The target was the Activator of Hsp90 ATPase homologue 1/2-like C-terminal domain-containing protein from Amycolatopsis taiwanensis.

Target sequence: MSEDLTVIHIDQFYAHRPATVWRALTEPELISRWLMPVENFRLEVGHKYTMRGTPMPAAEFSGTVAAEILAIDPERLLRISWQDAAHQAPGRFTITWRLEPEGTGTRMFLEHEGFDPDLPQHLRSREIMSDGWQRIQRQLGEALATI

Starting nanobody, numbered sequentially rather than by an antibody scheme: QVQLVESGGGLVQAGGSLRLSCAVSGRTSRILIMGWFRQAPGKEREFVAGILVSVGDTYVADSAKGRFTISRDNAKNSVYLQMDSLKPEDTALYYCAATEGNPFRWLGDAERYTYWGQGTQVTVSS

Folding the sequences together gives this model.
């Protein structure tokens, strides 16, 4: 089956309960350990906040993400919008984390939607972001070990 | 499984130049970011410069902007810090560091780096 170039799908098992993984997704000091430092974060649908990271001109990423919480199902699903705050590639990106119990642990599914495969820039940034999310999932596992 | 060896430090007069080298060996294919940090006596370790090795984007701290340049030689698995217009306040122990980690995290956070060299001393006299 050919790869769907409009989306990134990744899943990862963590040897931690869904409640613990949920804390890492939703507590600002924990988010900062595995994803990006957050500013003005509150876990409330419709709440807008900022994440600050490293600029990556090759991915046309300014280093600042404007995010909005789109959906919350405690310990099961968090969905956010993801927009580059500099509007260099104004985002219609949606990031969804979904958690399912698996044995005594958790399987987390990540979905990053909004890529247009007809735009060469989006093809390139999708490749960079896909590699990035795989590395970020590793860091989430490391952060979970510290809770 | 990654080893970093710095070289090129020494004593230099203010206004002078030095080129630091960091030879990288071992299991290097997963390294995402290489960086240079420095620590002066009585101060915390601070970020100097970094490079995202897969795409070549470089980053330089404000205190060194316009004076220091980071670069990479892919064939030699080496990273360099060219330091021009050196000042006495640049005196410090300079460390090479590497991480396989998250590309979005601020690369100037020393705690994110897994691999560290032993450091090379740079002393800038007036």
């Amino acid at each position: 089956m050919s790869e769907d170039l409009t989306v990134i799908h990744i899943d990862q098992f963590y040897a931690h309960r869904p409640a613990t993984v949920w804390r890492a997704l939703t507590e600002p000091e924990l988010i900062s350990r595995w994803l990006m430092p957050v500013e003005n974060f509150r876990l409330e649908v419709g709440h807008k906040y900022t994440m600050r990271g490293t600029p990556m001109p090759a991915a046309e990423f300014s280093g600042t993400v404007a995010a909005e919480i789109l959906a919350i199902d405690p310990e099961r699903l968090l969905r956010i919008s993801w927009q580059d705050a500099a509007h260099q590639a104004p985002g219609r990106f949606t990031i969804t984390w979904r958690l399912e119990p698996e044995g005594t642990g958790t399987r987390m599914f990540l979905e990053h939607e909004g890529f247009d495969p007809d735009l060469p820039q989006h093809l390139r940034s999708r490749e960079i972001m896909s590699d990035g999310w795989q590395r970020i999932q590793r860091q989430l596992g490391e952060a979970l070990a510290t809770i | 499984q990654v080893q970093l060896v710095e070289s090129g430090g020494g004593l230099v007069q203010a206004g002078g130049s030095l080129r630091l080298s960091c030879a990288v060996s071992g299991r290097t294919s997963r390294i995402l970011i290489m960086g240079w940090f420095r620590q002066a006596p009585g101060k915390e370790r601070e970020f100097v410069a970094g490079i995202l090795v897969s795409v070549g984007d470089t980053y330089v701290a404000d205190s060194a902007k316009g004076r220091f340049t980071i670069s990479r030689d892919n064939a030699k698995n080496s990273v360099y810090l060219q330091m021009d217009s050196l000042k006495p306040e640049d005196t410090a122990l300079y460390y090479c560091a590497a991480t396989e980690g998250n590309p979005f995290r601020w690369l100037g956070d020393a705690e994110r780096y897994t691999y560290w060299g032993q450091g090379t001393q740079v002393t800038v006299s007036s």

Every structure and every effect on binding here was a computer prediction, not a measurement.

## Mutant 1: positions 30 and 103

Following Arg30→Gln and Pro103→Ala in the binder, the complex showed impaired predicted binding. In the reference, our starting design, Arg30 in CDR1 made a backbone hydrogen bond to target Arg135, while Pro103 in CDR3 rested against target Gly132 and Arg135. The mutant could not be placed reliably, and neither mutation could be blamed alone.

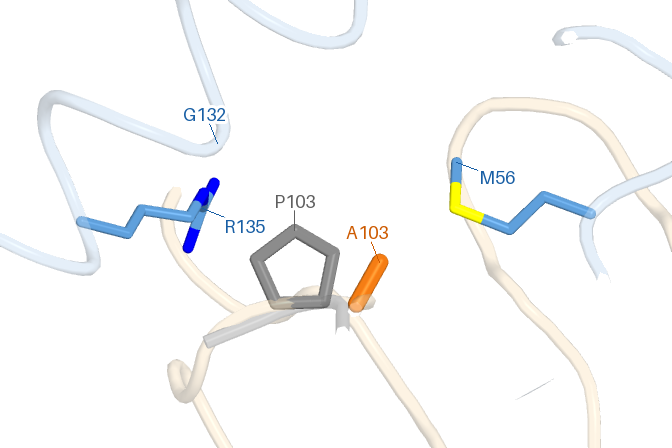
Pro103→Ala beside target Met56, Gly132 and Arg135, with the old side chain gray, the new one orange and target residues blue. Only one of the repeated predictions is pictured each time, with dashes for its possible hydrogen bonds; some don't hold up in repeat predictions, and the text doesn't count them.

## Mutant 2: positions 101 and 104

Gly101→Arg with Phe104→Met was expected to weaken binding. Gly101 had only grazed target Arg135 and Gln139, but Phe104 sat among the target's hydrophobic Met36, Met56, Phe61, Met129 and Ile136. The new pose was uncertain. Losing the ring, or adding positive charge near Arg135, could have been responsible.

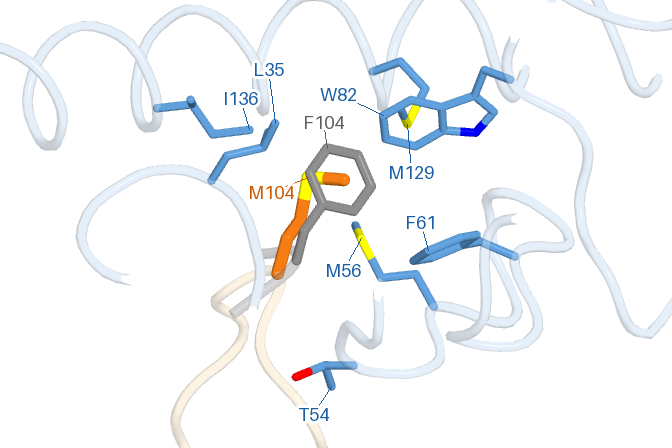
Phe104→Met among target Leu35, Met56, Phe61, Trp82, Met129 and Ile136.

## Mutant 3: position 30

Arg30→His, by prediction, left the binder about as potent at binding as the reference. Histidine kept the backbone bond to target Arg135 and removed a like charge near target Arg138, while binder Arg105 gained contact with target Arg33. That repulsion apparently cost little, and we kept Arg30.

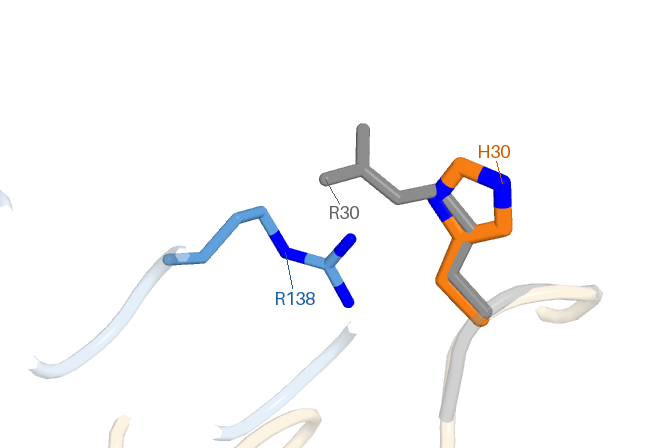
Arg30→His near target Arg138.

## Mutant 4: position 107

Looking at Leu107→Val, the computed binding verdict was neutral. Leu107, in CDR3, had touched target Thr54 and hydrogen-bonded to it through the backbone. Valine's placement was too doubtful for contacts to explain the tie, and the reference stayed.

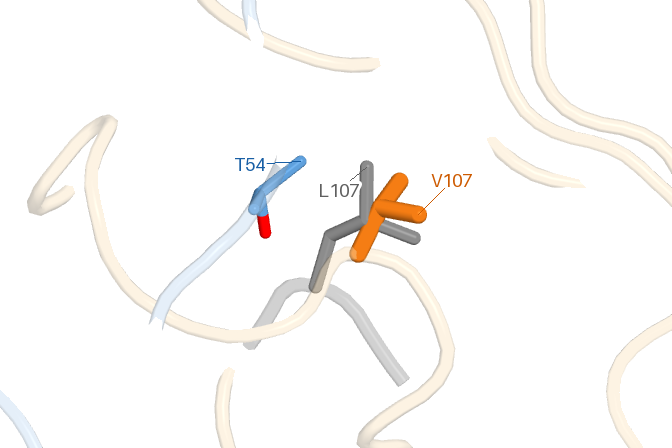
Leu107→Val next to target Thr54.

## Mutant 5: positions 103 and 107

Following Pro103→Thr and Leu107→Trp, modelled binding was impaired. No dependable pose emerged. Threonine may have loosened a loop that proline stiffened, or tryptophan may have been too bulky beside target Thr54.

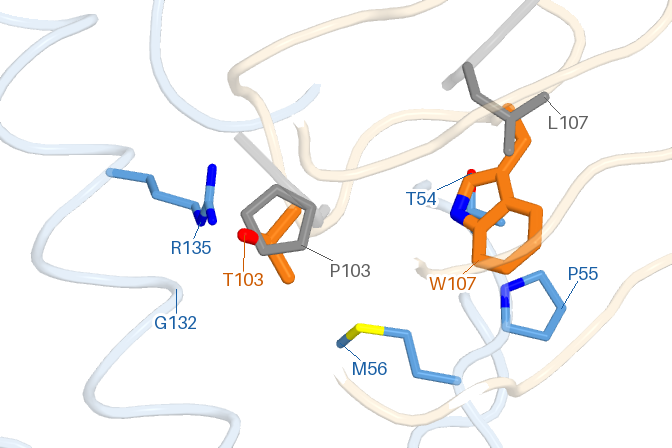
Pro103→Thr and Leu107→Trp with target Thr54, Pro55, Met56, Gly132 and Arg135.

## Mutant 6: positions 59 and 103

Tyr59→Leu with Pro103→Lys was expected to weaken binding. Tyr59, in CDR2, had lain against target Thr54 and Pro55 and hydrogen-bonded to the Pro55 backbone. Leucine lacked the hydroxyl, and lysine plausibly brought positive charge near target Arg135, but the pose was too uncertain to test either idea.

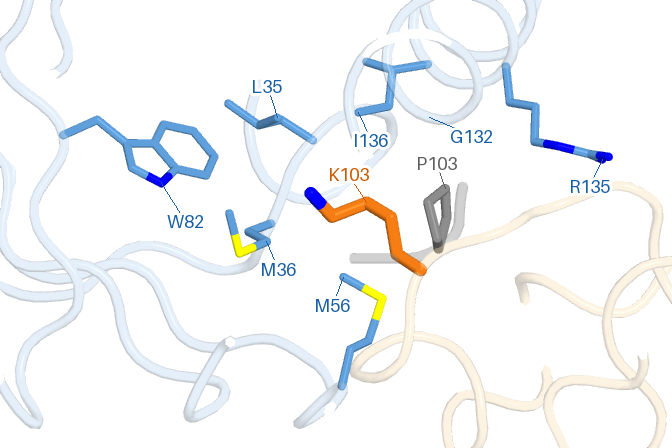
Pro103→Lys, overlaid on the reference pose, with target Met36, Met56, Trp82, Arg135 and Ile136.

## Mutant 7: position 100

Glu100→Ile was predicted to render the binder less potent at binding, and its pose was unresolved. Glu100, in CDR3, had made a backbone hydrogen bond to target Arg135. That bond alone did not explain the loss, but an acid may suit this arginine-bearing helix better than a branched hydrocarbon.

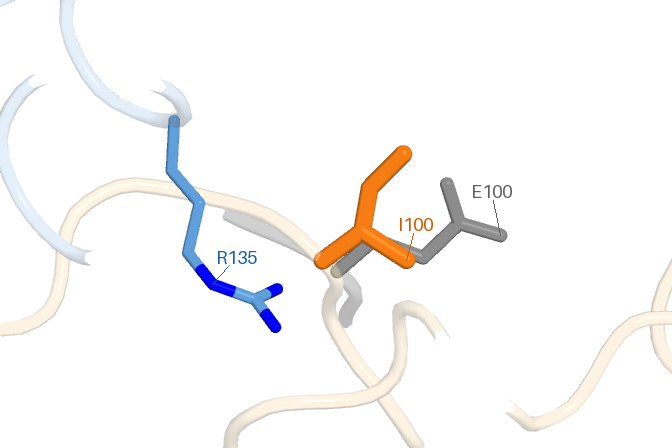
Glu100→Ile beside target Arg135.

## Mutant 8: positions 32 and 103

Looking at Leu32→Phe with Pro103→Phe, the predicted verdict was unfavorable. Both original binder residues had leaned on target Arg135. Two aromatic rings might have crowded that spot, although the model offered no trustworthy arrangement to inspect.

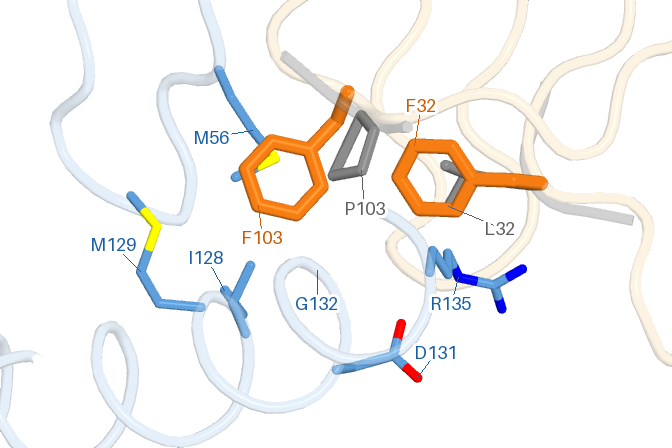
Leu32→Phe and Pro103→Phe near target Met56, Ile128, Asp131, Gly132 and Arg135.

## Mutant 9: positions 59 and 101

Following Tyr59→Phe and Gly101→Val, computed binding was impaired and the pose became unreliable. Phenylalanine kept the ring but lacked a hydroxyl to offer target Pro55. Valine added bulk and restricted the CDR3 backbone. Either could have mattered.

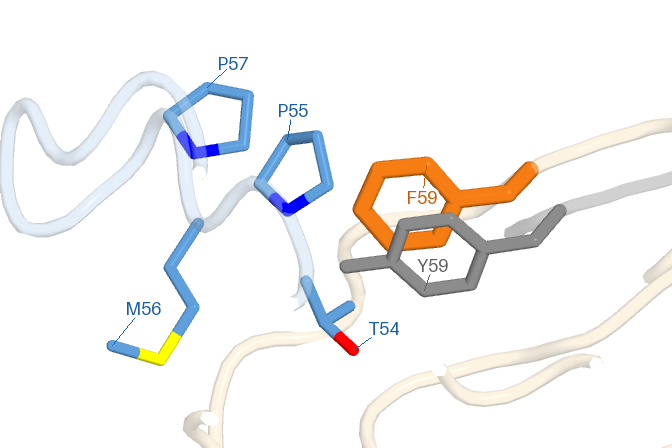
Tyr59→Phe alongside target Thr54, Pro55, Met56 and Pro57.

## Mutant 10: position 104

Phe104→Ser was expected to weaken binding. This time the binder's phenylalanine changed alone, and the complex no longer had a well-defined pose. A small polar side chain presumably could not fill the hydrophobic pocket around target Met36, Met56, Phe61 and Ile136.

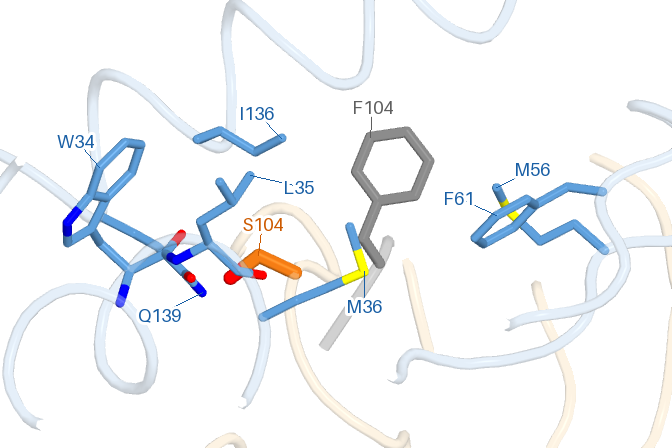
Phe104→Ser, overlaid on the reference pose, near target Met36, Met56, Phe61 and Ile136.

## Mutant 11: positions 102 and 105

Asn102→Ile with Arg105→Ser appeared, in the model, to make the binder less potent at binding. These CDR3 residues had hydrogen-bonded to the target backbone, Asn102 at Trp34 and Leu35, and Arg105 at Ser32 and Arg33. Isoleucine could not supply such side-chain bonds, and serine was probably too short. With the new pose in doubt, their effects could not be separated.

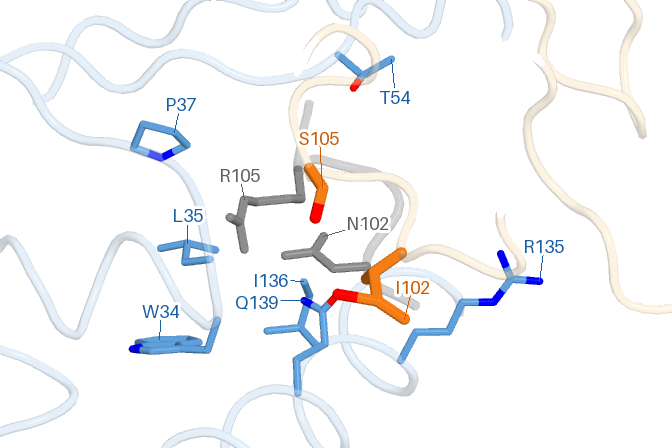
Asn102→Ile and Arg105→Ser with target Trp34, Leu35, Thr54, Ile136 and Gln139.

## Mutant 12: positions 32 and 100

Looking at Leu32→Ile with Glu100→Asp, the computed verdict was favorable. Ile32 preserved the contact with target Arg135, while Asp100 made backbone hydrogen bonds to both Arg135 and Arg138. The shorter acid may have seated the loop better, though neither mutation was tested alone. Both entered the new reference.

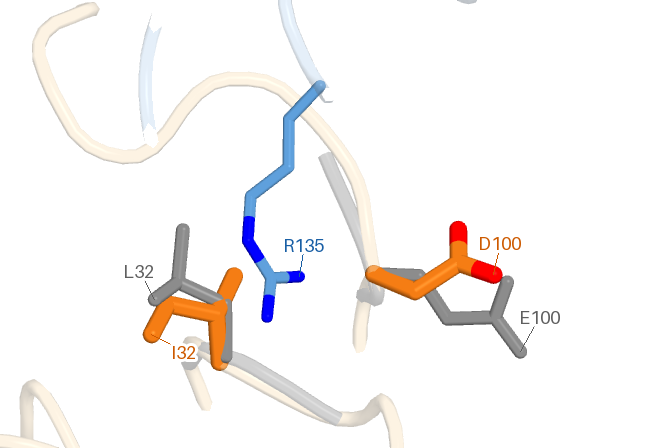
Leu32→Ile and Glu100→Asp around target Arg135.

## Mutant 13: positions 101 and 104

Following Gly101→Asp and Phe104→Tyr, predicted binding was severely impaired. Phe104 had nestled among target Met36, Met56, Met129 and Ile136, and the mutant found no convincing pose. A buried hydroxyl could have been costly, as could giving up glycine's flexibility. We kept the reference.

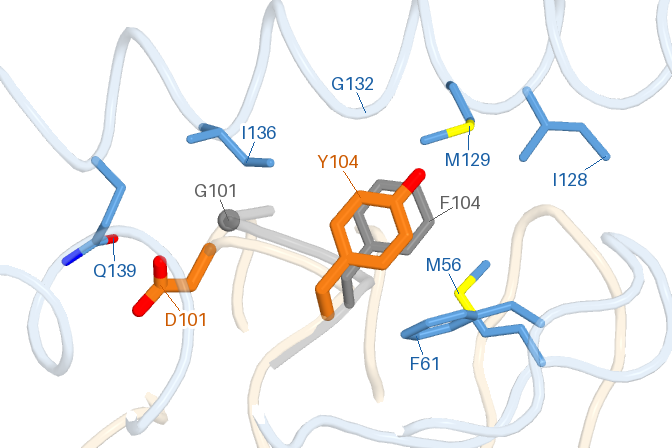
Gly101→Asp and Phe104→Tyr with target Met56, Phe61, Met129, Ile136 and Gln139.

## Mutant 14: position 105

Arg105→Leu was expected to improve binding. Leucine surrendered the hydrogen bonds to target Ser32 and Arg33, kept the backbone bond to Thr54, and met Gln139. Elsewhere, binder Asp57 gained contact with target Ala58 and Phe104 added a backbone bond to Thr54, while Pro103 left Gly132.

Arginine's side-chain bonds were thus dispensable, and a medium-sized nonpolar residue perhaps let the loop settle better. This mutant became the reference.

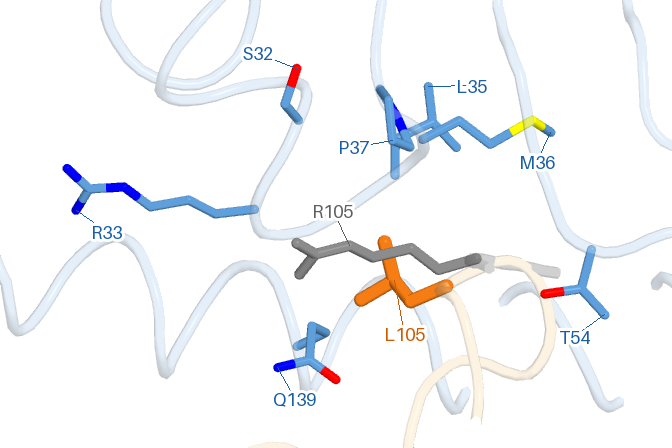
Arg105→Leu amid target Ser32, Arg33, Pro37, Thr54 and Gln139.

## Mutant 15: positions 59 and 103

Tyr59→Arg with Pro103→Val was predicted to render the binder far less potent at binding. Arg59 lost the hydrogen bond to target Pro55 and only brushed Thr54. Val103 kept proline's contact with target Met56 but not with Arg135, and binder Leu105 lost its bond to Thr54.

Binder Asp100 traded its backbone bonds for salt bridges to target Arg135 and Arg138, and Val55 reached target Ile128. Those gains apparently could not offset the weaker hold on the Thr54–Pro55 loop, and the reference stood.

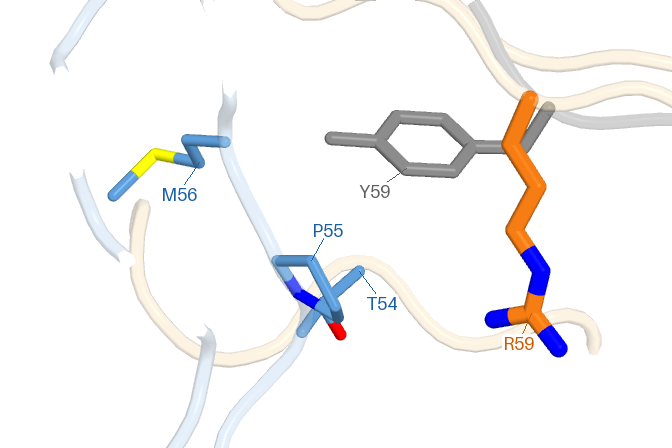
Tyr59→Arg beside target Thr54, Pro55 and Met56.

## Mutant 16: positions 32 and 55

Looking at Ile32→Asn with Val55→Leu, the predicted verdict was strongly favorable. Asn32 stayed against target Arg135 and added a hydrogen bond to it. In CDR2, where valine had touched target Ala58, the longer leucine reached Ala59 and Ile128. Binder Asp100 again swapped backbone bonds for salt bridges to Arg135 and Arg138, while Pro103 lost contact with Arg135.

Polar pairing and added hydrophobic reach may both have helped, and we kept both mutations.

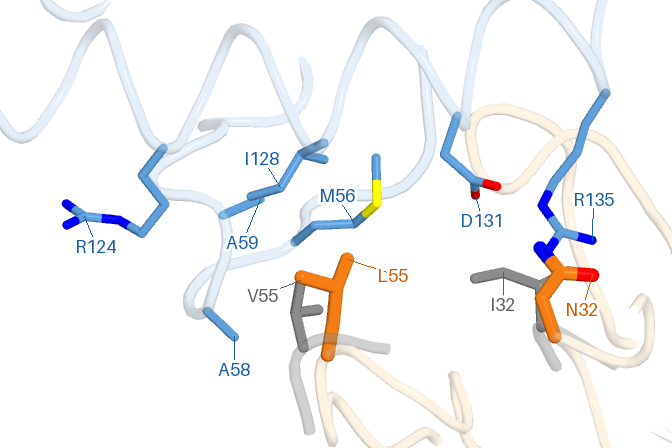
Ile32→Asn and Val55→Leu with target Ala58, Ala59, Ile128 and Arg135.

## What the target asked of a binder

That mutant was the best overall, with a confidently modelled interface and far better predicted binding than the start. It carried Leu32→Asn (by way of isoleucine), Val55→Leu, Glu100→Asp and Arg105→Leu.

Final sequence: QVQLVESGGGLVQAGGSLRLSCAVSGRTSRINIMGWFRQAPGKEREFVAGILVSLGDTYVADSAKGRFTISRDNAKNSVYLQMDSLKPEDTALYYCAATDGNPFLWLGDAERYTYWGQGTQVTVSS

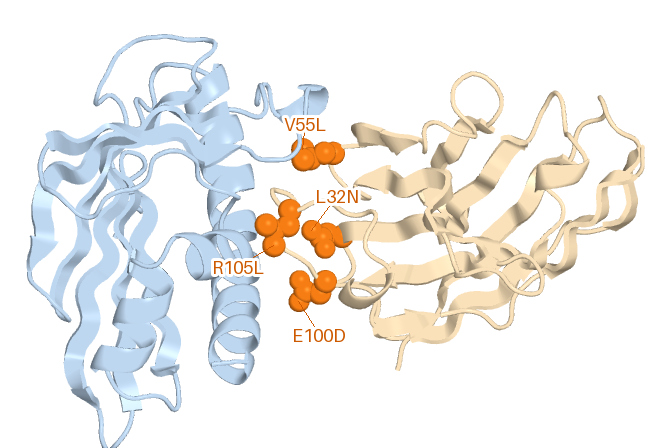
The final complex, with the target pale blue, the binder pale orange and side chains differing from the start as orange spheres.

The predictions favored phenylalanine at binder position 104, in the pocket formed by target Met36, Met56, Phe61, Trp82, Met129 and Ile136. Around it, they favored leucine at 105 against target Trp34 and Gln139, and leucine at 55 reaching Ala59 and Ile128. Facing the target's helical Arg135 and Arg138, they favored a short acid at binder position 100 and a hydrogen-bonding amide at 32.

The best design also retained Asn102, Tyr59 and Asp57, hydrogen-bonded to the target backbone at Trp34 and Leu35, at Pro55, and at Ala58, respectively. Binder Leu52 and Pro103 lay against target Met56.

The clearest things to avoid were a small polar residue at 104 and a hydrophobic replacement for the acid at 100. Every mutant that altered Tyr59, Gly101, Asn102 or Pro103 also had poorer predicted binding, but each carried a second mutation, so the case for preserving any one of them remained tentative.